Designing a minibinder for a KaiC domain-containing protein from Candidatus Bathyarchaeota

Target sequence: MNERTRTGIPGLDELMGGGIPRGHIVLVVGGPGSGKTILCSQFIHSGAVDRGERGLYVTLDEPREEIQAEMASFGWDLGRLEAEGMLTFLDASPSRARAGRGLKPLTAGGLGEDIRRLAKRIEADRVAVDPVAALLFHYPAVAERRNAILQLMESIRSTGATCLLTLELRSPGLERDVQVEEYLSHGVLILQTLRSGSGLVRAVQVEKMRGTGIDLQPRPYVIGPGGIAVYPEETIF

Starting binder: QSQEDLAELQRRREKFANIYIYVSQKHASPSERERLYKALIKLAREHKLQATVEEFREFFEKNGIELTEEDLEYIRKTLAQ

The two are predicted to dock like this:
């Protein structure tokens, strides 16, 4: 068994020593339109179809059906994977809450326990939680947010699954401030759009991956009909 | 001029990635895809992201993949966009 989870995103694994160390929790920090949901979906989908790895997709903002519809444009039939037992959704979106759960707020403890139980029941190899910011809105104090995300990570870590958690990029650019959540994870991927003159380039950077030699240089990526592809040997400029 | 160069570069990257994904998903096992993508990156650099249909055909054949007429048509259409 390989000690690394291959992401299924062309060129990305080459930036982090051949993949994500199995069981690691990686933050995917990106701005609007950077492709965070696409990256999570590609990660889960490729695991299922290419490697027989079961995925758990936890959505906290978009309803399951909207994600399924959007990802169909990339040729990813997530509904079929669900029907085959290779993908499970945990839909904790606001629209789901109105339909069945009333007005109780989403909590880190409750969500973490739901993820832990479901991931163990389905024997999930891969987990995506998108976006974690939706949970953190319920925790106004910095200390409370830190504790909430630590509690969530502990629940996910107990499953042994390799996990992506998505966050909004608050300080774009090459010289940015590190967000406090980044100190809490095993790895960090930064997705952003960089301006060079009047042109725009999407760039991915591995800022951190514990236990792994990484390529710190930002690398260009594209989002096309087949998903995200990274050019790991090109420079941004 | 600089904006046009960057936009064209992104279009070329998209075309290369699309061709790779289309062909590799039809013809390569998951284990073969990583090696194939590394070879594609080299092709992209050598041709400055401007390979012809025949150069793609030669590339894939060199890497053990015999393209069908459907594949060649996909490549032709992708490059024409």
């Amino acid at each position: 068994m390989n000690e690394r989870t291959r992401t299924g995103i062309p060129g990305l694994d080459e930036l982090m020593g051949g993949g994500i160390p199995r069981g690691h929790i990686v933050l995917v920090v990106g701005g609007p339109g950077s492709g965070k949901t696409i990256l999570c979906s590609q990660f889960i989908h490729s695991g299922a179809v290419d490697r027989g790895e079961r995925g758990l997709y936890v959505t906290l903002d978009e309803p399951r059906e909207e994600i399924q519809a959007e990802m169909a444009s990339f040729g990813w039939d997530l509904g079929r994977l669900e029907a085959e037992g290779m993908l499970t959704f945990l839909d904790a979106s606001p629209s789901r809450a109105r339909a069945g759960r009333g007005l109780k707020p989403l909590t880190a403890g409750g969500l973490g326990e739901d993820i832990r139980r479901l991931a163990k029941r389905i024997e999930a190899d891969r987990v995506a939680v998108d976006p974690v910011a939706a949970l953190l809105f319920h925790y106004p104090a910095v200390a409370e947010r830190r504790n909430a995300i630590l509690q969530l990570m502990e629940s996910i870590r107990s499953t042994g699954a390799t996990c992506l958690l998505t966050l909004e990029l608050r300080s774009p650019g090459l010289e940015r401030d590190v967000q406090v959540e980044e100190y809490l994870s095993h790895g960090v991927l930064i997705l952003q759009t960089l301006r060079s003159g009047s042109g725009l380039v999407r760039a991915v950077q591995v800022e951190k991956m514990r236990g792994t030699g990484i390529d710190l240089q930002p690398r260009p990526y594209v989002i096309g009909p087949g998903g995200i592809a990274v050019y790991p040997e090109e420079t941004i400029f | 001029q600089s904006q046009e160069d960057l936009a064209e570069l992104q279009r070329r990257r998209e075309k290369f990635a699309n061709i790779y994904i289309y062909v590799s998903q039809k013809h390569a096992s998951p284990s073969e895809r990583e090696r194939l993508y590394k070879a594609l990156i080299k092709l992209a650099r050598e041709h400055k992201l401007q390979a012809t249909v025949e150069e793609f055909r030669e590339f894939f054949e060199k890497n053990g993949i015999e393209l069908t007429e459907e594949d060649l048509e996909y490549i032709r259409k992708t490059l024409a966009q």

All structures and binding outcomes here are computer predictions, not measurements.

Problem 1. The starting binder is the first template, the design each round must beat. Its Arg33 and Glu34 form salt bridges with target Asp50 and Arg6, respectively. What follows from changing arginine 33 to tyrosine and glutamate 34 to aspartate?

Solution. The pair is predicted to destabilize the complex and is dropped. Asp34 still bridges to target Arg6, while Tyr33 only grazes target Asp50. This round alone cannot separate their effects.

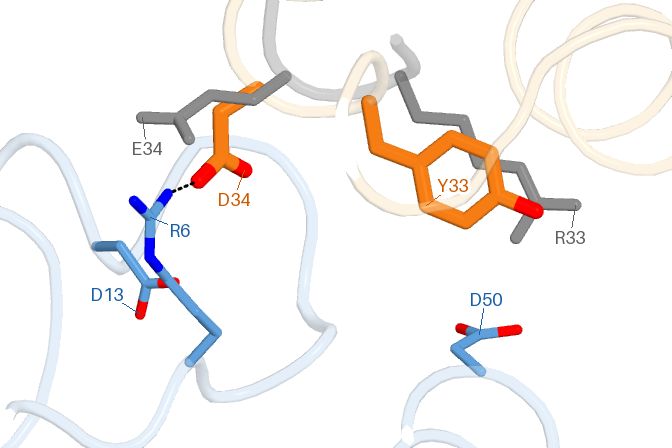
Arginine 33 to tyrosine and glutamate 34 to aspartate, with old side chains gray, new ones orange, and target Arg6, Asp13 and Asp50 blue. Each close-up shows one of several predicted models, with close polar atoms joined by dashes; only those that persist from model to model count as bonds in the text.

Problem 2. Binder Gln3 hydrogen-bonds to target Ser198, while binder Tyr37 rests on target Pro10 and Gly11 and hydrogen-bonds to the Val230 backbone. How do glutamine 3 to leucine and tyrosine 37 to phenylalanine fare?

Solution. The variant scores far below the template and is discarded. No reliable binding arrangement emerges. Both substitutions remove hydrogen-bonding groups, so either could be responsible.

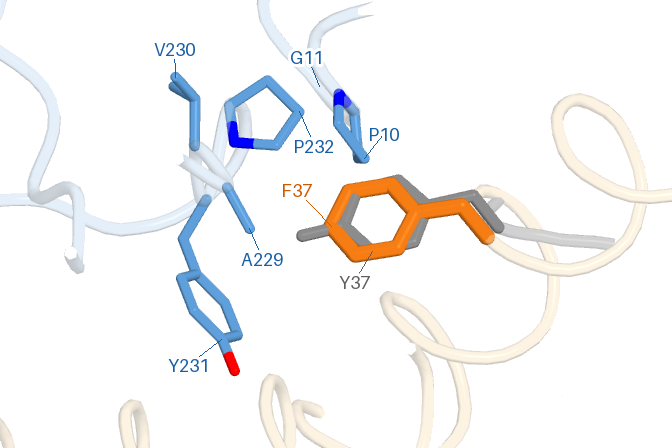
Tyrosine 37 to phenylalanine, near target Pro10, Gly11 and Val230.

Problem 3. Binder Glu34 pairs with target Arg6 but also lies near the like-charged target Glu14. What does glutamate 34 to aspartate do alone?

Solution. It is predicted to be neutral, and the template stays. The shorter acid keeps the salt bridge and now neighbors target Asp13. This points to Tyr33 as the liability in round 1.

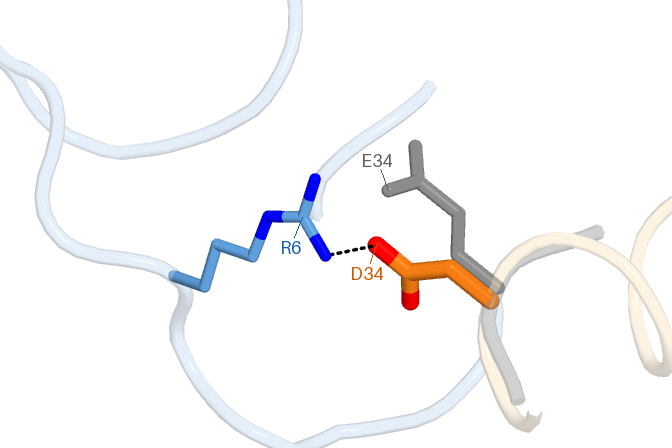
Glutamate 34 to aspartate, beside target Arg6.

Problem 4. In the first helix, binder Leu6 touches target Ser196 and Gly199. Binder Arg13 lies against target Pro220, Val222 and Tyr231, with a backbone hydrogen bond to Tyr231 and a salt bridge to Glu234. What about leucine 6 to arginine with arginine 13 to leucine?

Solution. The combination is predicted to be strongly deleterious and is dropped. Its placement is uncertain. Leucine cannot make Arg13's salt bridge, but the new charge at position 6 may also hurt.

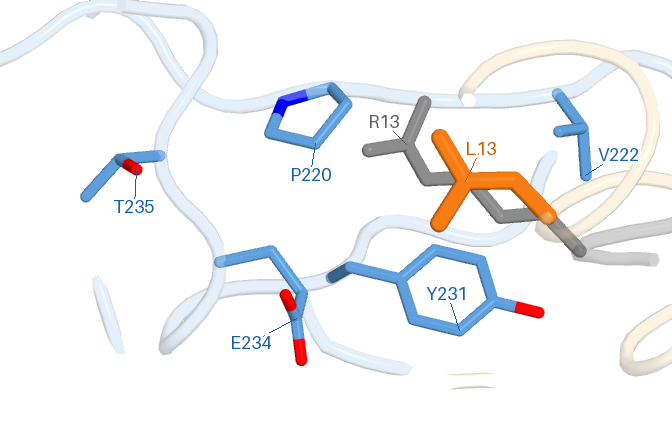
Arginine 13 to leucine, near target Pro220, Tyr231 and Glu234.

Problem 5. Binder Arg13 and Glu34 pair with target Glu234 and Arg6, respectively. How does arginine 13 to leucine fare with glutamate 34 to arginine?

Solution. This variant falls far below the template and is set aside, with no dependable pose. Leu13 is common to this round and the last, suggesting that Arg13 matters, though neither isolates it.

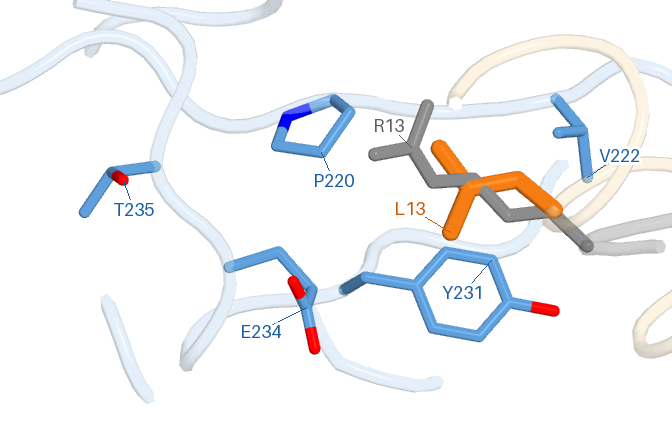
Arginine 13 to leucine, with target Val222, Tyr231 and Glu234.

Problem 6. Binder Arg45, in the second helix, forms a salt bridge with target Glu233. What is the effect of arginine 45 to tryptophan?

Solution. It is predicted to destabilize the complex severely, so Arg45 stays. The binder has no trustworthy placement. A bulky, uncharged ring probably suits this acidic loop much less than a flexible positive side chain.

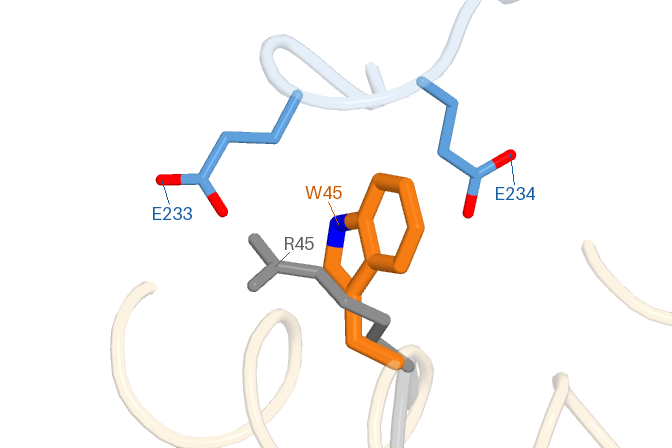
Arginine 45 to tryptophan, near target Glu233 and Glu234.

Problem 7. Binder Asn18 sits against target Pro225. What happens with asparagine 18 to leucine?

Solution. A large loss in binding is predicted, and Asn18 is retained. No clear pose is found. The contacts do not explain this, since leucine could in principle also lie against proline.

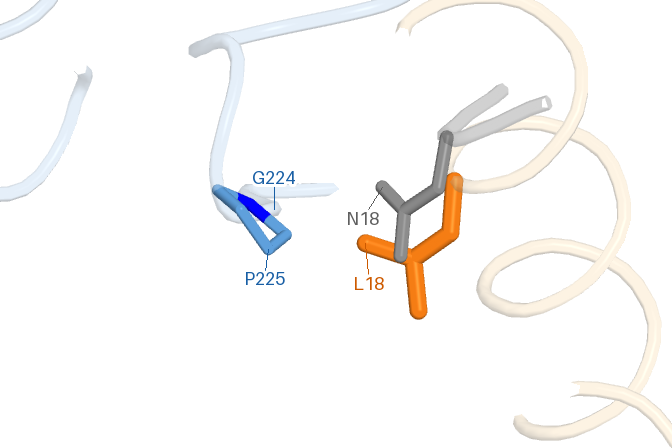
Asparagine 18 to leucine, near target Gly224 and Pro225.

Problem 8. Binder Gln3 hydrogen-bonds to target Ser198, and binder Glu34 pairs with target Arg6. How do glutamine 3 to arginine and glutamate 34 to lysine compare with the template?

Solution. They score below it and are dropped. Arg3 touches target Gly197 instead, while Lys34 puts positive charge beside target Arg6. Repulsion is a plausible cause, although not isolated here.

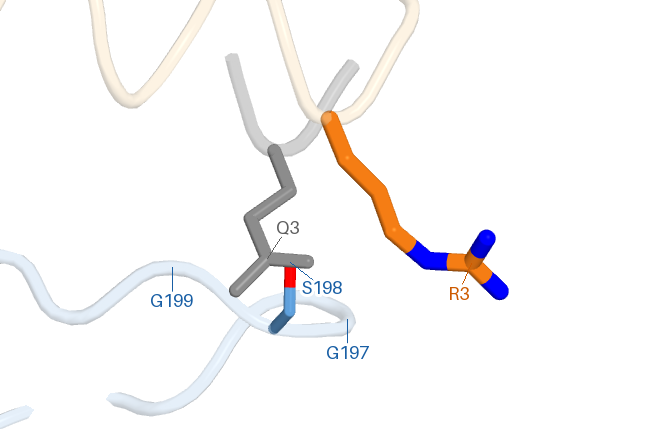
Glutamine 3 to arginine, near target Gly197, Ser198 and Gly199.

Problem 9. Binder Tyr37 contacts target Pro10, Gly11 and Val230, and binder Lys38 leans on target Glu14. What comes of tyrosine 37 to threonine and lysine 38 to tyrosine?

Solution. Together they are predicted to be highly deleterious, leaving the template unchanged. The binding mode is unresolved. Threonine probably lacks tyrosine's reach, and losing a positive charge near target Glu14 may contribute.

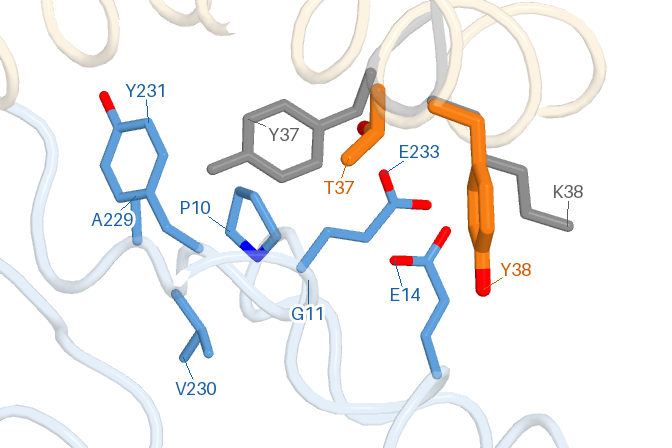
Tyrosine 37 to threonine and lysine 38 to tyrosine, overlaid on the template's pose near target Pro10, Glu14 and Val230.

Problem 10. Binder Gln3 touches and hydrogen-bonds to target Ser198. What does glutamine 3 to leucine do alone?

Solution. It scores about level with the template and is not adopted. Leu3 settles against target Ser196 and Gly197, with a backbone hydrogen bond to Ser196. This tolerance implicates Phe37 in round 2, and so suggests that Tyr37's hydroxyl matters.

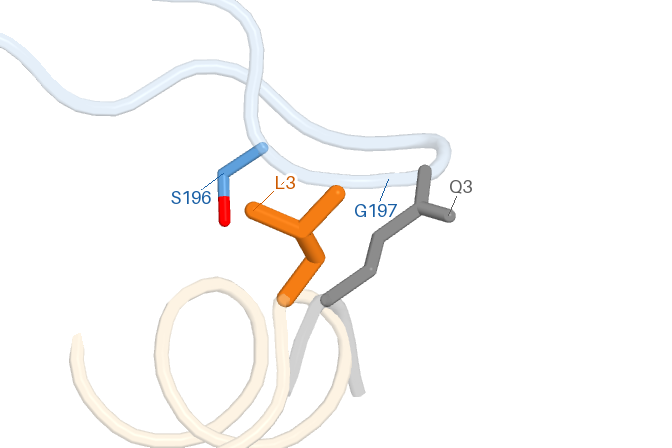
Glutamine 3 to leucine, with the old binder overlaid on the new pose, near target Ser196 and Gly197.

Problem 11. Binder Leu49, in a loop, only brushes target Tyr231 and Glu234. What is expected from leucine 49 to glycine?

Solution. The substitution is predicted to destabilize the complex and is rejected. Gly49 has no lasting target contact, and binder Ile41 loses its packing on target Pro232 and Glu233. Leu49 may therefore help position the second helix.

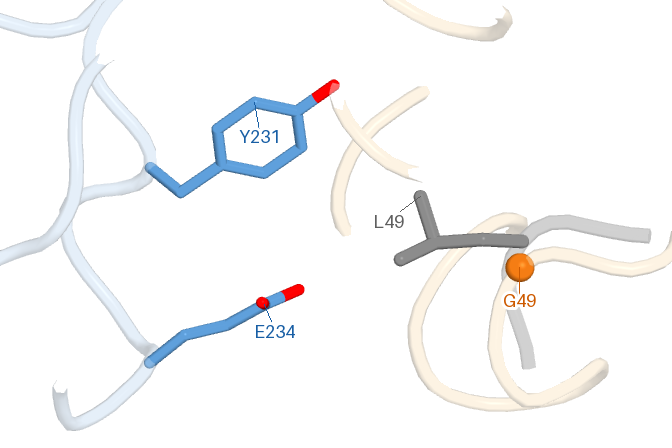
Leucine 49 to glycine, near target Tyr231 and Glu234.

Problem 12. Binder Ile41 lies against target Pro232 and Glu233. How does isoleucine 41 to lysine fare?

Solution. It scores far below the template, which stands. No pose is reliable. Despite the nearby acid, this site seems to need nonpolar packing more than a complementary charge.

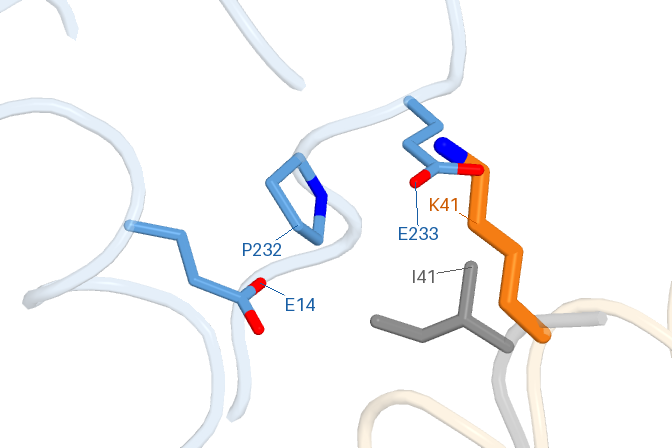
Isoleucine 41 to lysine, overlaid on the template's pose near target Glu14, Pro232 and Glu233.

Problem 13. Binder Ala17 lightly touches target Val222, Ala229 and Tyr231, while binder Tyr37 contacts target Pro10, Gly11 and Val230. What about alanine 17 to glutamate with tyrosine 37 to serine?

Solution. The pair is predicted to be very deleterious and is dropped. Its placement is doubtful. Serine gives up the ring, and glutamate may crowd a largely nonpolar patch; either could account for the loss.

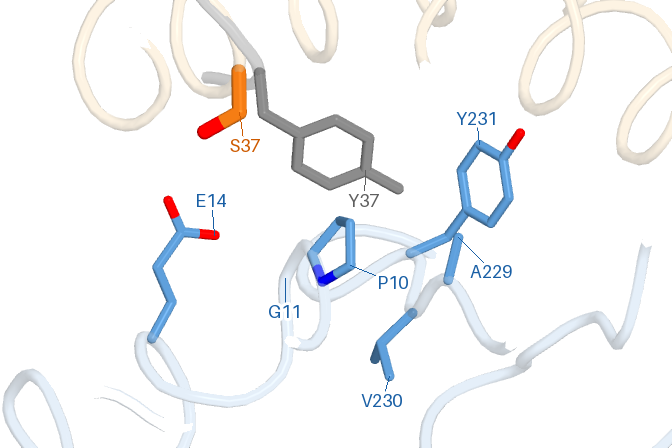
Tyrosine 37 to serine, overlaid on the template's pose near target Pro10, Gly11 and Val230.

Problem 14. In the first helix, binder Ile21 touches target Gly226, and binder Gln25 has no consistent partner. What do isoleucine 21 to phenylalanine and glutamine 25 to arginine do?

Solution. They are predicted to stabilize the complex, and both enter the new template. Phe21 spreads across target Pro10, Gly226, Gly227 and Ala229. Arg25 hydrogen-bonds to the backbone of target Phe74 and Gly226. Glycines leave room for a flat ring and expose backbone to a long hydrogen-bond donor, so both substitutions may contribute.

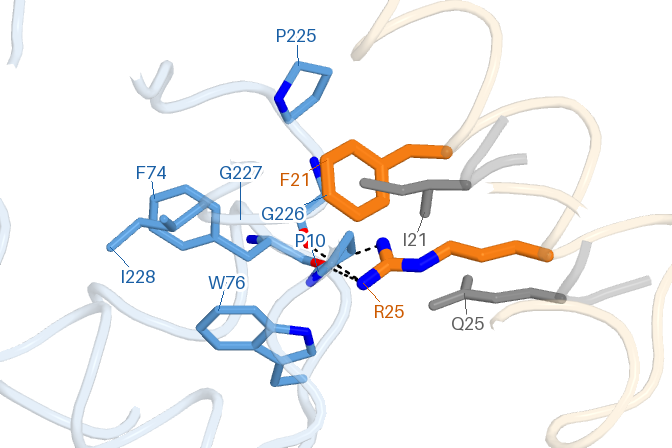
Isoleucine 21 to phenylalanine and glutamine 25 to arginine, near target Pro10, Phe74, Gly226 and Gly227.

Problem 15. Binder Ile41 rests on target Pro232 and Glu233. What is the effect of isoleucine 41 to leucine?

Solution. The substitution is predicted to be beneficial and joins the template. Leu41 packs against target Tyr231 and Pro232. Branching farther from the backbone probably lets it fit this nonpolar surface better.

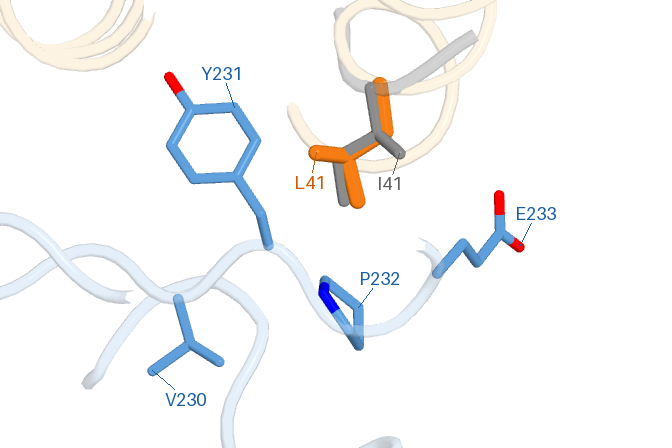
Isoleucine 41 to leucine, near target Tyr231, Pro232 and Glu233.

Problem 16. Binder Arg33 pairs with target Asp50, and binder Glu34 now pairs with target Arg6 and Arg51. What follows from arginine 33 to glutamine and glutamate 34 to alanine?

Solution. The result is predicted to be neutral, so the template stays. Neither new residue keeps a regular target contact. These salt bridges appear dispensable together, so round 1 may reflect tyrosine's bulk more than the lost charge.

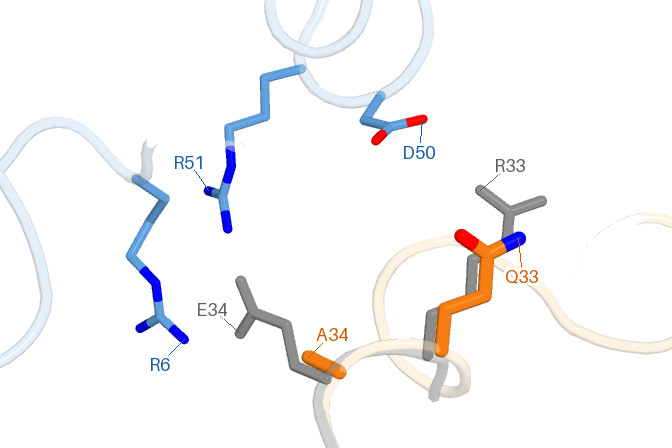
Arginine 33 to glutamine and glutamate 34 to alanine, near target Arg6, Asp50 and Arg51.

Problem 17. Binder Leu6 lies on target Ser196, Gly199 and Val201, and binder Ala17 makes a backbone hydrogen bond with target Tyr231. How do leucine 6 to arginine and alanine 17 to serine fare?

Solution. The variant scores well below the template, a large drop, and is discarded. Ser17 keeps the hydrogen bond, but Arg6 of the binder turns to target Ile236 and Phe237, and binder Phe21 loses contact with target Ile228. Losing leucine's packing may matter, though Ser17 cannot be cleared.

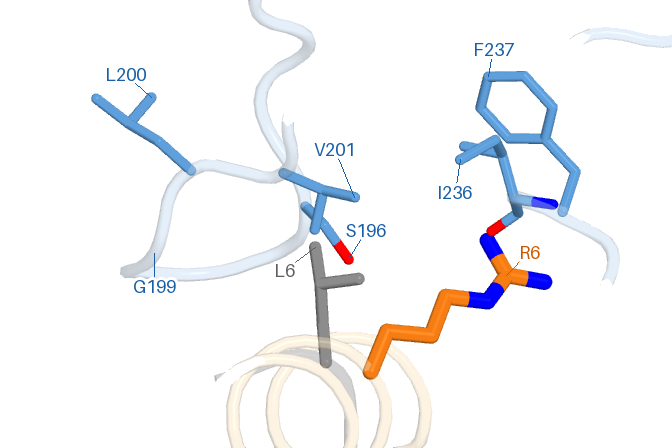
Leucine 6 to arginine, near target Ser196, Val201, Ile236 and Phe237.

Problem 18. Binder Gln10 touches target Val201, and binder Leu41 touches target Tyr231 and Pro232. What about glutamine 10 to methionine with leucine 41 to valine?

Solution. The pair is predicted to destabilize the complex and is dropped. Met10 still meets target Val201, but Val41 no longer reaches target Tyr231. The shorter side chain is a likely, though unproven, cause.

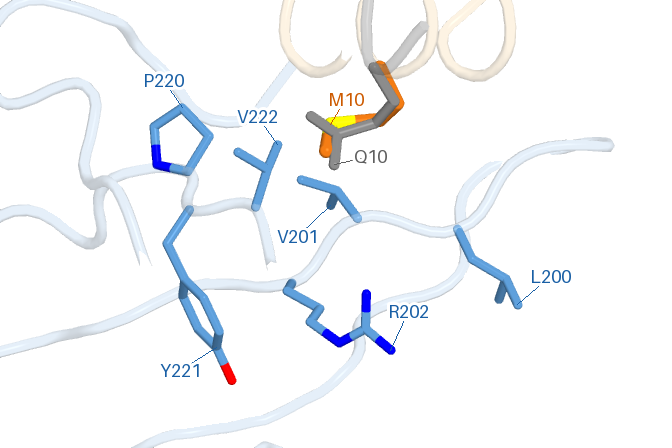
Glutamine 10 to methionine, near target Val201, Arg202 and Pro220.

The best design is the round 15 template, carrying Phe21, Arg25 and Leu41. It scores far above the start, with a confidently predicted interface.

Final binder: QSQEDLAELQRRREKFANIYFYVSRKHASPSERERLYKALLKLAREHKLQATVEEFREFFEKNGIELTEEDLEYIRKTLAQ

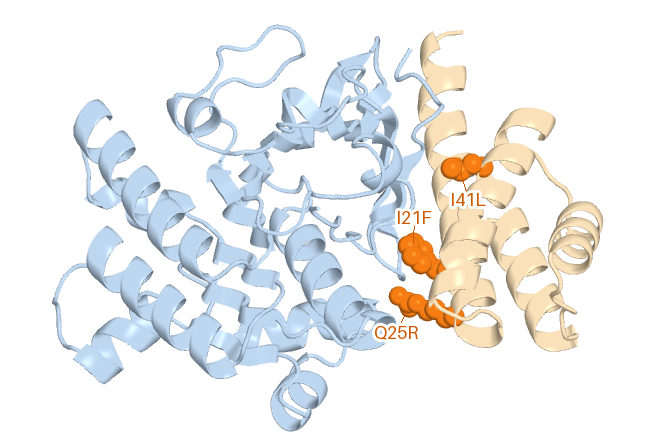
The final complex, with the target pale blue, the binder pale orange and side chains that differ from the start as orange spheres.

The predictions favor a binder that covers the target's Pro10 and its loop and strand from Pro225 to Glu234. They support tyrosine at binder position 37, packing on target Pro10 and reaching the Val230 backbone, and leucine at 41 against target Tyr231 and Pro232. Phenylalanine at 21 and arginine at 25 are favored as a pair at the glycine-rich loop. Arg45 should stay opposite target Glu233, as should Asn18 at target Pro225 and the supporting Leu49. Evidence for keeping binder Arg13, Leu6 and a small Ala17 comes only from paired substitutions.

Binder positions 3, 33 and 34 appear more forgiving, although tyrosine at 33 and positive charge at 34 occur only in poorer variants. Above all, the predictions argue against removing Tyr37's ring or hydroxyl, placing charge at 41, putting leucine at 18, or trading Arg45 for a bulky aromatic.